The target is the crossover junction endodeoxyribonuclease RuvC from Pseudomonadota: MTFILGIDPGLTRTGWGIISSNGQHISYIKSGTIIPPVVSDISIKLEFLYKSLTEVIQNHEIDECAIEESFVNKNASTSLKLGCARGAILLTLRLAGLEIKEYAAKLVKKTVTGVGNAEKVQVELMVKHLLPKAIVSSADEADALAIAICHSSFQRVKL

The starting design is a 65-residue minibinder: DEDEEDDEEFVRFIFRQLSEEEIESLYLFFKKKVEKTDKGDKNYKWYLKMAKLFKAELEELRKAQ

Here is the predicted structure of the unmutated complex.
Amino acid sequence: MTFILGIDPGLTRTGWGIISSNGQHISYIKSGTIIPPVVSDISIKLEFLYKSLTEVIQNHEIDECAIEESFVNKNASTSLKLGCARGAILLTLRLAGLEIKEYAAKLVKKTVTGVGNAEKVQVELMVKHLLPKAIVSSADEADALAIAICHSSFQRVKL
Amino acid sequence: DEDEEDDEEFVRFIFRQLSEEEIESLYLFFKKKVEKTDKGDKNYKWYLKMAKLFKAELEELRKAQ
């Protein structure tokens, strides 16, 4: 039984989701959204993100972590803010001693919906059916769970 | 070919998670969406693809009975 933490990074909203996998079947454990305070000081947002994610890690059994790969987009300001959030998340996971795998957004979408250009509503629909016990309160949670599901699909069956 | 290979992995992973009853329910859902969605809608191709994949799996399961 492997517990997988999926993370959908964002400075304004970061989704997280935990599933279990036995190599064949997956099950929902828990999910949530970290929403830093609405303030101008990015360092306060990053501290909140670090503390909140640390609490998630401390309150749950986690064996493996999966995060969506960063893609540099045409908006430099948005890319920098996402990079800061990703940096804080990666540092937090590393300090917790967790191994981290990164997955392209196209691969995550393809794994969950069968198409690499899936819309958010398509991802959410499939996540809810693959994890019927999930209580998904936001798109960020659905995206984070999809990342965890993607990670689980590349695990080898253990004897 | 690339889409066919990706479909095989998707089919194998997804249908392992679902019961026959869930597969039938989702097939009917996607079928209804195909019937009610304009072909120019950005979701139409996805609904059609899902309906086809779920129908094929449901037929396979029923042949095994």
């Amino acid at each position: 039984m492997t517990f997988i933490l999926g993370i959908d990074p964002g400075l304004t909203r970061t989704g997280w989701g935990i599933i279990s996998s036995n190599g064949q079947h997956i099950s929902y454990i828990k999910s949530g959204t970290i929403i830093p305070p609405v303030v101008s000081d990015i360092s306060i947002k990053l501290e909140f993100l670090y503390k909140s994610l640390t609490e998630v890690i401390q309150n749950h059994e986690i064996d493996e972590c999966a995060i969506e790969e960063s893609f540099v987009n045409k908006n430099a300001s948005t890319s920098l803010k996402l990079g800061c959030a990703r940096g804080a998340i990666l540092l937090t996971l590393r300090l917790a001693g967790l191994e981290i795998k990164e997955y392209a957004a196209k691969l995550v979408k393809k794994t969950v919906t069968g198409v690499g250009n899936a819309e958010k509503v398509q991802v959410e629909l499939m996540v809810k059916h693959l994890l019927p016990k999930a209580i998904v309160s936001s798109a960020d949670e659905a995206d984070a769970l999809a990342i965890a599901i993607c990670h689980s699909s590349f695990q080898r069956v253990k004897l | 070919d690339e889409d066919e290979e990706d479909d095989e992995e998707f089919v194998r992973f997804i249908f392992r998670q679902l019961s026959e009853e869930e597969i039938e329910s989702l097939y009917l859902f996607f079928k209804k969406k195909v019937e009610k969605t304009d072909k120019g809608d950005k979701n139409y191709k996805w609904y059609l693809k899902m309906a086809k994949l779920f129908k094929a799996e449901l037929e396979e399961l029923r042949k095994a009975q």

The largely helical site includes parts of the target stretches Lys106 to Val115, Glu119 to Leu130 and Ile149 to Arg156, plus target Ser21, Gly23, Gln24, His25 and Ile26. All mutations are in the three-helix binder, and all contact partners belong to the target. Structures and effects on binding are computed, and none is measured experimentally.

The first candidate changes glutamine 17 to methionine and tryptophan 46 to glutamine. Gln17, in helix 1, hydrogen-bonds to the Gln24 and Ile26 backbones; Trp46, in helix 3, bonds to the Thr113 backbone and lies against Val115, Gln122 and Met126. The calculation strongly disfavors the pair. No reliable pose emerges, suggesting that at least one original residue anchors the binder.

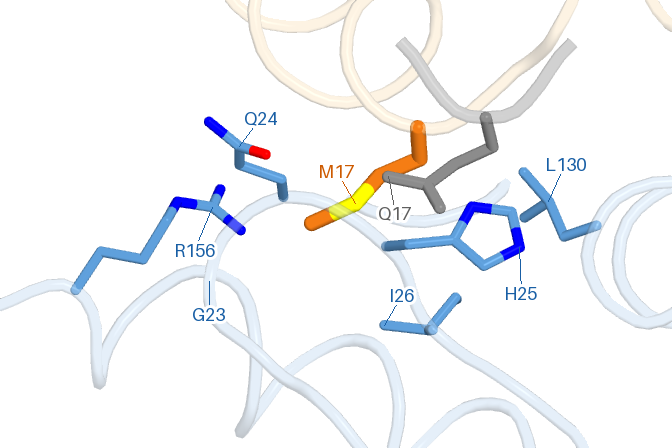
Glutamine 17 (gray) to methionine (orange), with target Gln24, Ile26 and Leu130 (blue). Only one of the repeated predictions is pictured each time, with dashes for its possible hydrogen bonds; the text follows the consensus of the predictions, so the two can differ.

Again from the start, glutamine 17 to leucine accompanies asparagine 43 to tyrosine, where helix 3 hydrogen-bonds to Gln122. This candidate is favored and becomes the running best. In a shifted pose, Leu17 meets Ile26, Ser152 and Ser153, while Tyr43 bonds to Glu119 and covers Val121 and Gln122. Better packing at either position could be responsible.

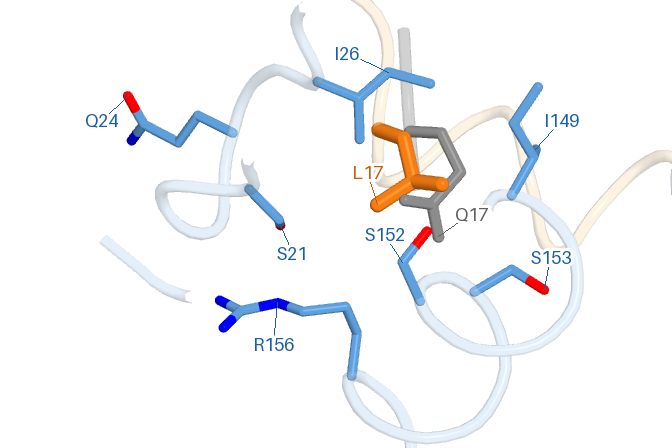
Glutamine 17 to leucine, old binder overlaid on the new pose, with target Ile26, Ser152 and Ser153.

Next, leucine 17 to threonine alters that Ile26 contact, and tryptophan 46 to histidine alters the ring beside Leu125 and Met126. The result is strongly disfavored, with no dependable pose. The smaller, more polar side chains probably bury too little surface.

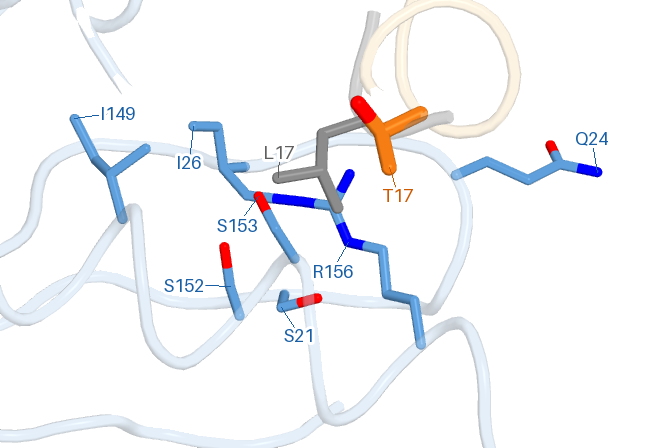
Leucine 17 to threonine, with target Ile26, Ser152 and Ser153.

Phenylalanine 29 to tyrosine, in helix 2 against Leu125 and His129, joins phenylalanine 54 to serine, in helix 3 against Met126. The calculation is about indifferent, and the running best stands. Tyr29 keeps both partners; Ser54 disengages, but binder Leu26 reaches Met126, perhaps compensating.

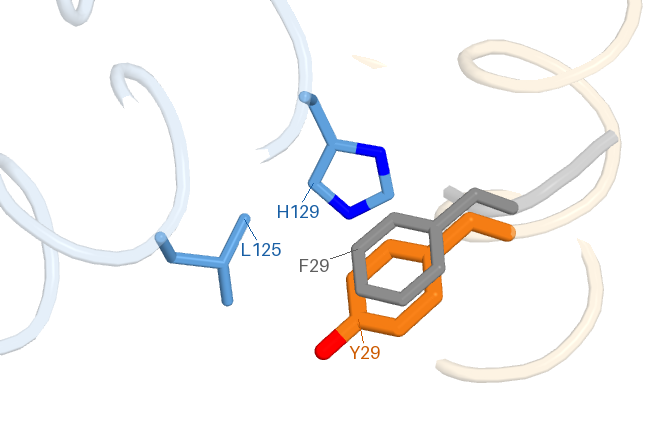
Phenylalanine 29 to tyrosine, with target Leu125 and His129.

Glutamate 8 to proline changes a helix 1 residue grazing Gly114, while tyrosine 43 to glutamate replaces the ring bonded to Glu119. The combination is disfavored. The pose shifts, Pro8 makes no lasting contact, and Glu43 only brushes the tyrosine's partners. Repulsion from Glu119 and helix distortion by proline are both plausible.

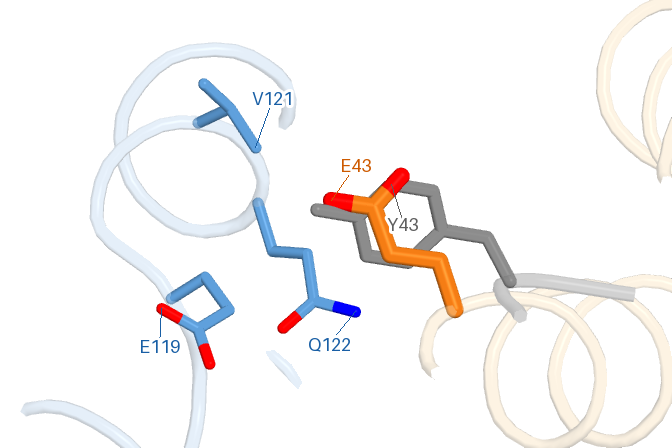
Tyrosine 43 to glutamate, with target Glu119, Val121 and Gln122.

Leucine 18 to serine, in a loop touching Leu130, is paired with tryptophan 46 to aspartate, beside Thr113 and Met126. This candidate is strongly disfavored and cannot be placed reliably. A short carboxylate likely suits the tryptophan's partly nonpolar surroundings poorly.

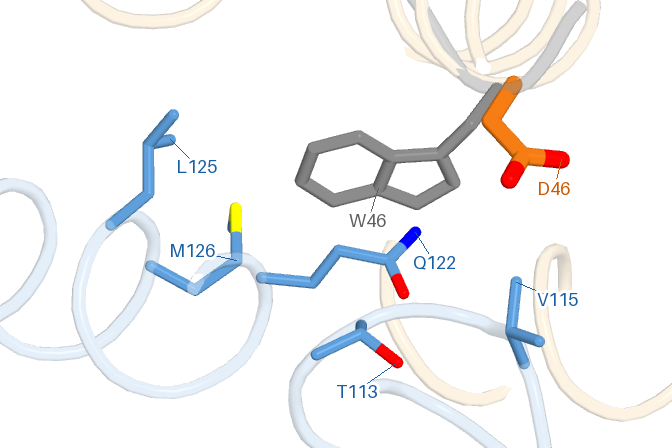
Tryptophan 46 to aspartate, overlaid on the earlier pose, with target Thr113 and Met126.

Leucine 18 to serine recurs with lysine 42 to isoleucine, at a loop residue salt-bridged to Glu119. The calculation strongly disfavors them. Ser18 merely grazes Leu130 and Ile42 has no stable partner, so lost packing and lost charge pairing may both contribute.

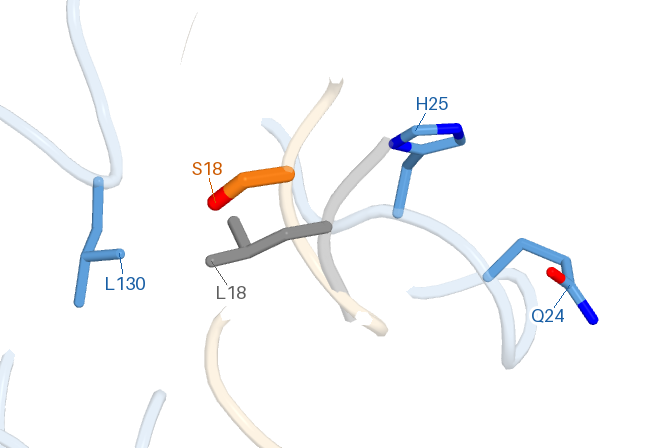
Leucine 18 to serine, with target Gln24, His25 and Leu130.

Another candidate combines aspartate 7 to phenylalanine, leucine 18 to valine and leucine 26 to methionine. Asp7, in helix 1, pairs with Lys110 and bonds to the Gly116 backbone; the leucines touch Leu130 and His129, respectively. The set is disfavored. Phe7 touches only Gly114 and Val18 scarcely reaches Leu130, losses that apparently outweigh the new methionine's added contact with Met126.

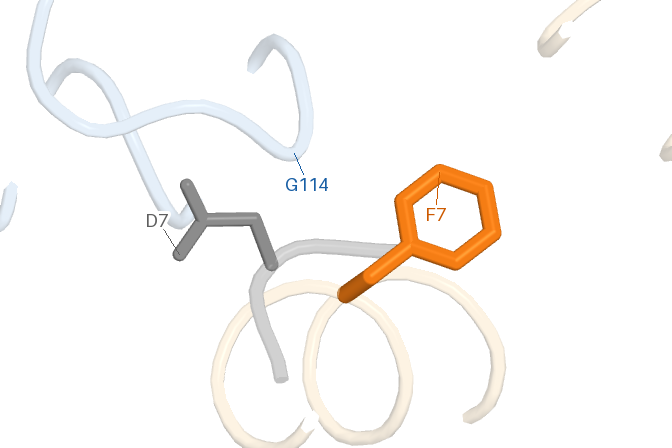
Aspartate 7 to phenylalanine, old binder overlaid on the new pose, with target Gly114.

Phenylalanine 30 to tryptophan and tryptophan 46 to alanine change two rings resting on Leu125 and Met126. Together they are strongly disfavored, leaving no credible pose. The earlier candidates lacking Trp46 all share this result, which implicates that residue, although none isolates it.

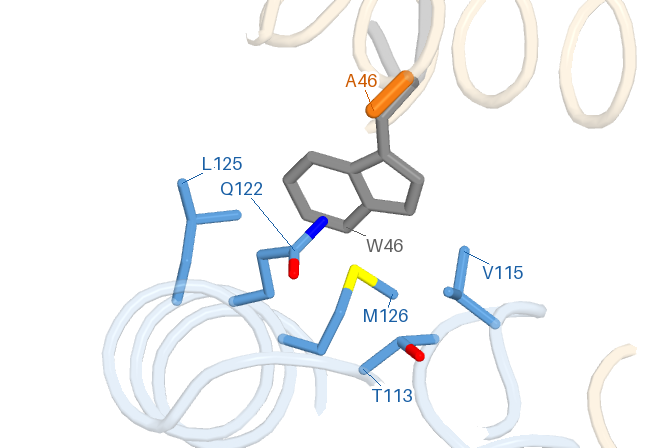
Tryptophan 46 to alanine, overlaid on the earlier pose, with target Leu125 and Met126.

Isoleucine 14 to serine, in helix 1 against Thr111 and Leu130, comes with glutamate 22 to serine, where helix 2 bonds to His25. The calculation disfavors this candidate. Ser14 retains only Thr111 and Ser22 loses His25, probably because serine is too small.

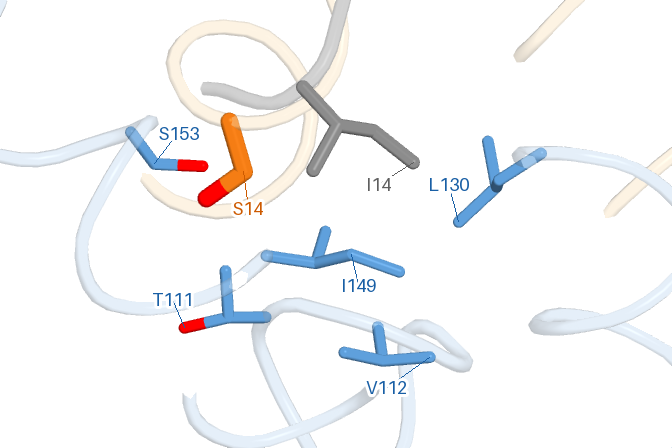
Isoleucine 14 to serine, with target Thr111 and Leu130.

Leucine 17 to glutamate, facing Ile26, Ser152 and Ser153, is tested with phenylalanine 29 to leucine, facing Leu125 and His129. The pair is disfavored. Glu17 gains a hydrogen bond to Ser21 and a salt bridge to Arg156, but these seemingly fail to repay the packing lost at Ser152, Ser153 and, through Leu29, Leu125.

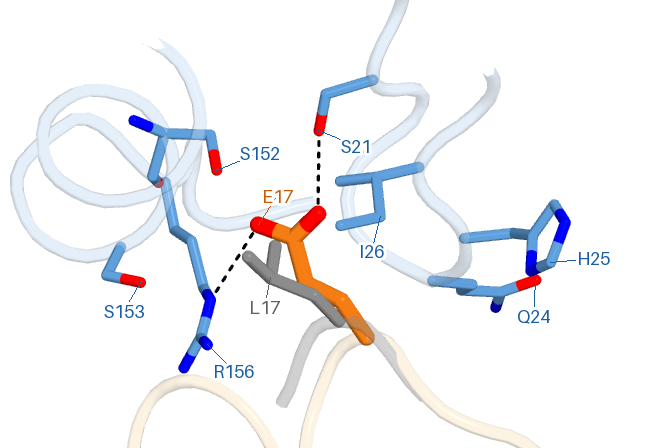
Leucine 17 to glutamate, with target Ser21, Ile26 and Arg156.

Valine 11 to leucine, phenylalanine 13 to methionine and leucine 26 to asparagine change residues touching Gly114, Phe154 and His129, respectively. This combination is disfavored. All three partners remain, while Leu11 adds Thr113 and Met13 adds Ser153, so the contacts do not explain the result.

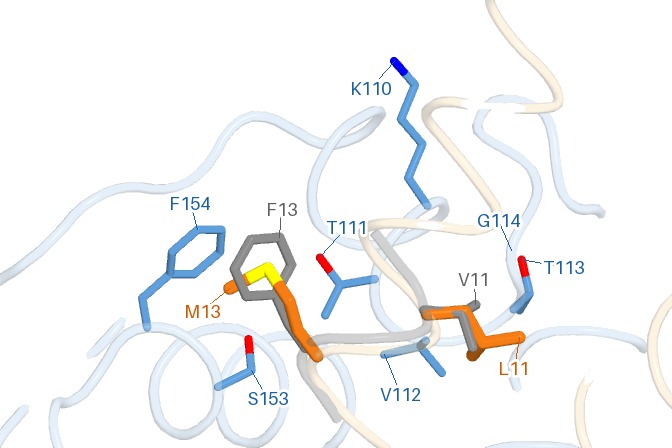
Phenylalanine 13 to methionine and valine 11 to leucine, with target Thr113, Gly114 and Phe154.

Leucine 18 to valine, beside Leu130, is combined with methionine 50 to glutamine, where helix 3 rests on Thr113 and Met126. The calculation disfavors the pair. Val18 hardly reaches Leu130, and Gln50 trades the methionine's packing for a hydrogen bond to the Thr113 backbone. That bond probably does not make up for the nonpolar contact given up.

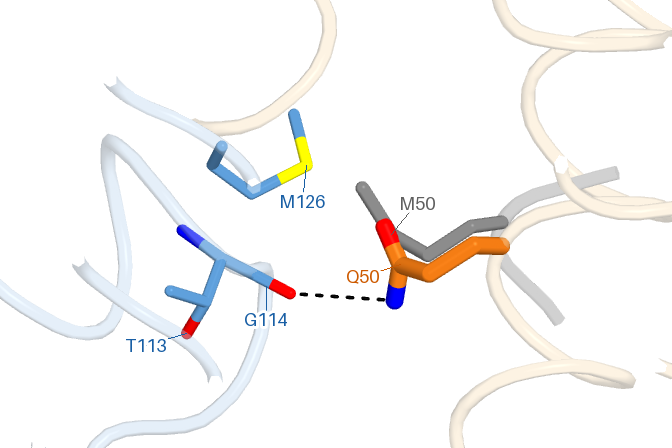
Methionine 50 to glutamine, with target Thr113, Gly114 and Met126.

Valine 11 to leucine returns alongside aspartate 6 to glutamate, at a helix 1 position currently without a steady partner. Favored by the calculation, this becomes the running best. Leu11 again spans Thr113 and Gly114, and Glu6 forms a salt bridge with Lys110. Extra reach may help at both positions.

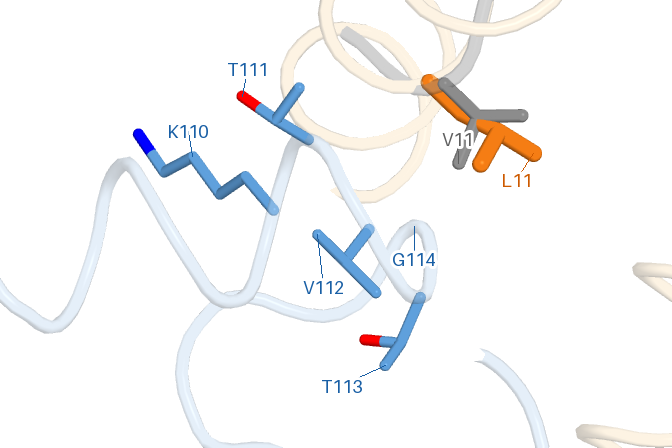
Valine 11 to leucine, with target Lys110, Thr113 and Gly114.

The next candidate carries aspartate 7 to glycine, isoleucine 14 to threonine and serine 19 to threonine. Asp7 touches Lys110 and Val115 and bonds to the Gly116 backbone, Ile14 lies against Thr111 and Leu130, and Ser19, in a loop, has no regular partner. The set is favored and is carried forward as the running best. Thr14 hydrogen-bonds to the Thr111 backbone while keeping Leu130, which serine does not manage, presumably for want of a methyl group. Gly7 and Thr19 only skim the target, but binder Asp3 now pairs with Lys106 and Lys110, and binder Glu22 bonds to His25. The gain cannot be assigned to one mutation.

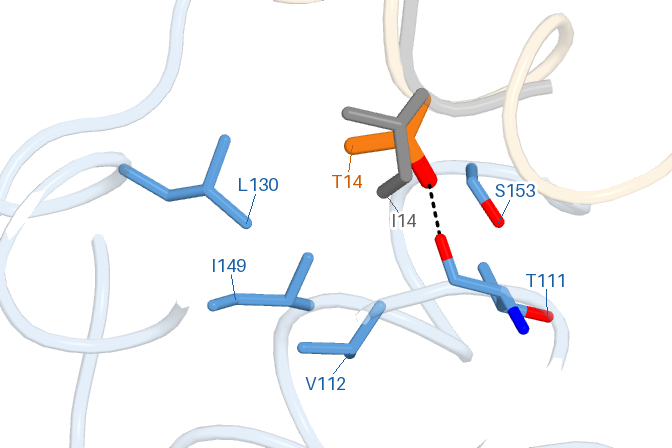
Isoleucine 14 to threonine, with target Thr111, Val112 and Leu130.

Leucine 11 to phenylalanine, arginine 16 to lysine and leucine 17 to alanine all fall in helix 1. Leu11 covers Thr113 and Gly114, Arg16 sits near the similarly charged Arg156, and Leu17 meets Ile26, Ser152 and Ser153. The calculation strongly disfavors this candidate. Phe11 spreads from Thr111 to Gly114, but Ala17 makes only a hydrogen bond from its backbone to His25, and binder Glu6, Phe10 and Phe13 each lose a contact. The space vacated at position 17 and displacement by the larger ring may both matter.

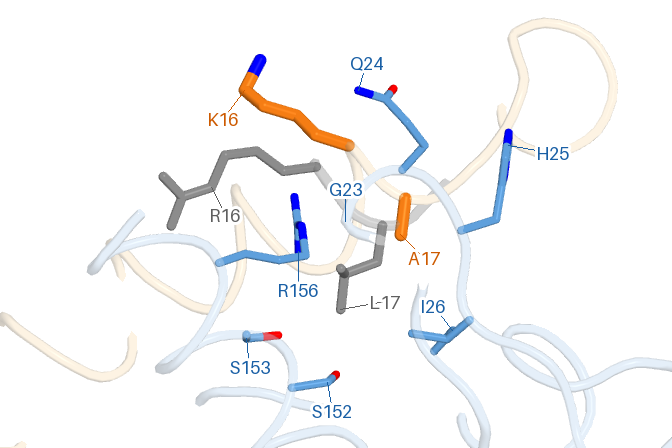
Leucine 17 to alanine and arginine 16 to lysine, with target His25, Ile26, Ser153 and Arg156.

Glycine 7 to arginine, near Lys110 and Gly114, accompanies lysine 42 to arginine, at the salt bridge with Glu119. The two are strongly disfavored. Arg42 preserves that bridge, whereas Arg7 finds no lasting partner and binder Asp3 loses both lysines. Positive charge beside a lysine-rich patch is the likelier cause.

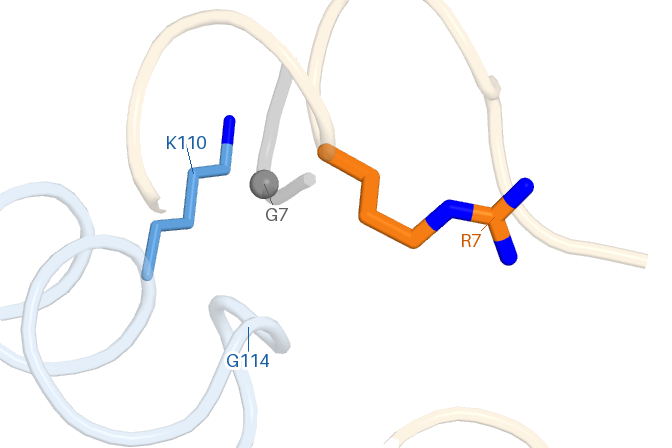
Glycine 7 to arginine, with target Lys110 and Gly114.

Aspartate 3 to histidine changes the partner of Lys106 and Lys110, and leucine 17 to arginine changes the side chain against Ile26, Ser152 and Ser153. This pair is strongly disfavored by the calculation. His3 disengages, while Arg17 bonds to the Gly23 and Ser152 backbones and still touches Ile26. The lost salt bridges, and perhaps positive charge near Arg156, appear to outweigh the new bonds.

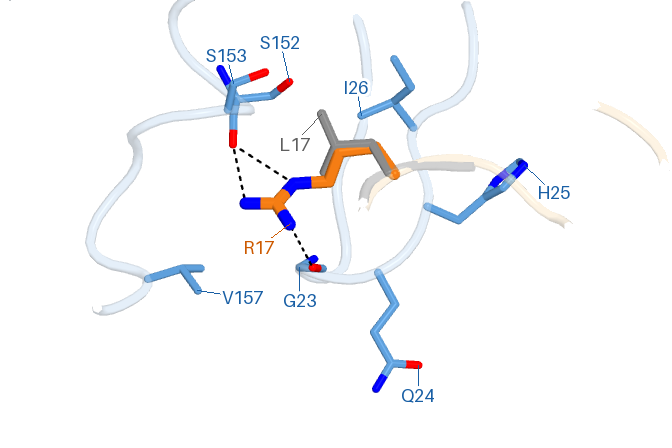
Leucine 17 to arginine, with target Gly23, Ile26 and Ser152.

Leucine 11 to glutamine, over Thr113 and Gly114, is paired with phenylalanine 29 to tyrosine, against Leu125 and His129. The calculation strongly disfavors the combination. Gln11 has no stable contact, Tyr29 keeps only His129, and binder Asp3 and Glu6 lose their salt bridges. Because Tyr29 is tolerated in an earlier candidate, the polar residue at position 11 is the more probable cause.

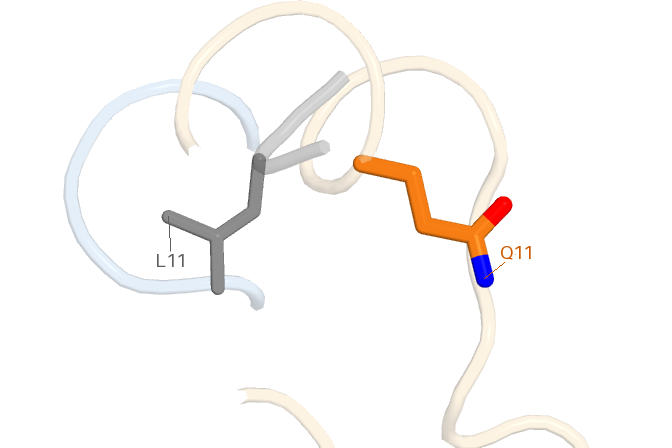
Leucine 11 to glutamine, old binder overlaid on the new pose, with no target residue close enough to be drawn.

The overall best design carries aspartate 6 to glutamate, aspartate 7 to glycine, valine 11 to leucine, isoleucine 14 to threonine, glutamine 17 to leucine, serine 19 to threonine and asparagine 43 to tyrosine. It is strongly favored over the start, and its interface is predicted with confidence. Its sequence is: DEDEEEGEEFLRFTFRLLTEEEIESLYLFFKKKVEKTDKGDKYYKWYLKMAKLFKAELEELRKAQ

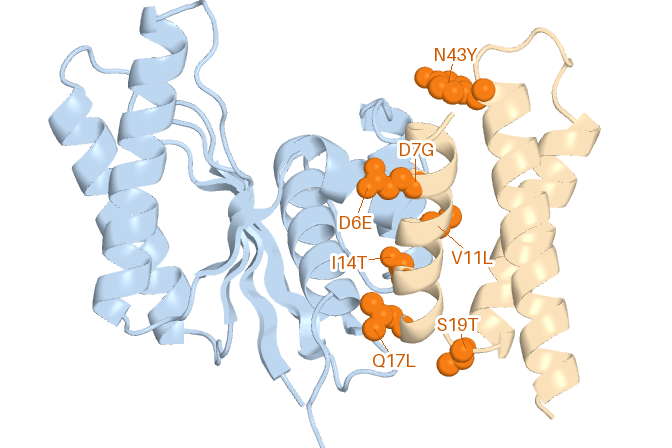
The final complex, with the target in pale blue, the binder in pale orange and the side chains that differ from the start as orange spheres.

Against this target, the predictions favor a nonpolar center edged with complementary charges, although each preference is inferred from mutations made in combination. Binder Trp46 appears to be the anchor, bonding to the Thr113 backbone and covering Leu125 and Met126, with binder Phe29, Phe30 and Met50 on the same surface. Leucine is preferred at binder positions 11, 17 and 18, against target Thr113, Ile26 and Leu130, respectively. Positions 14 and 43 do best with threonine and tyrosine, which both pack and hydrogen-bond. At the edges, the predictions favor acidic residues at binder positions 3 and 6 facing target Lys106 and Lys110, and a basic residue at 42 facing target Glu119. They disfavor replacing Trp46, making the interface leucines smaller or polar, trading packing for a new polar bond, and placing arginine at position 7 or glutamate at 43 beside a target charge of the same sign.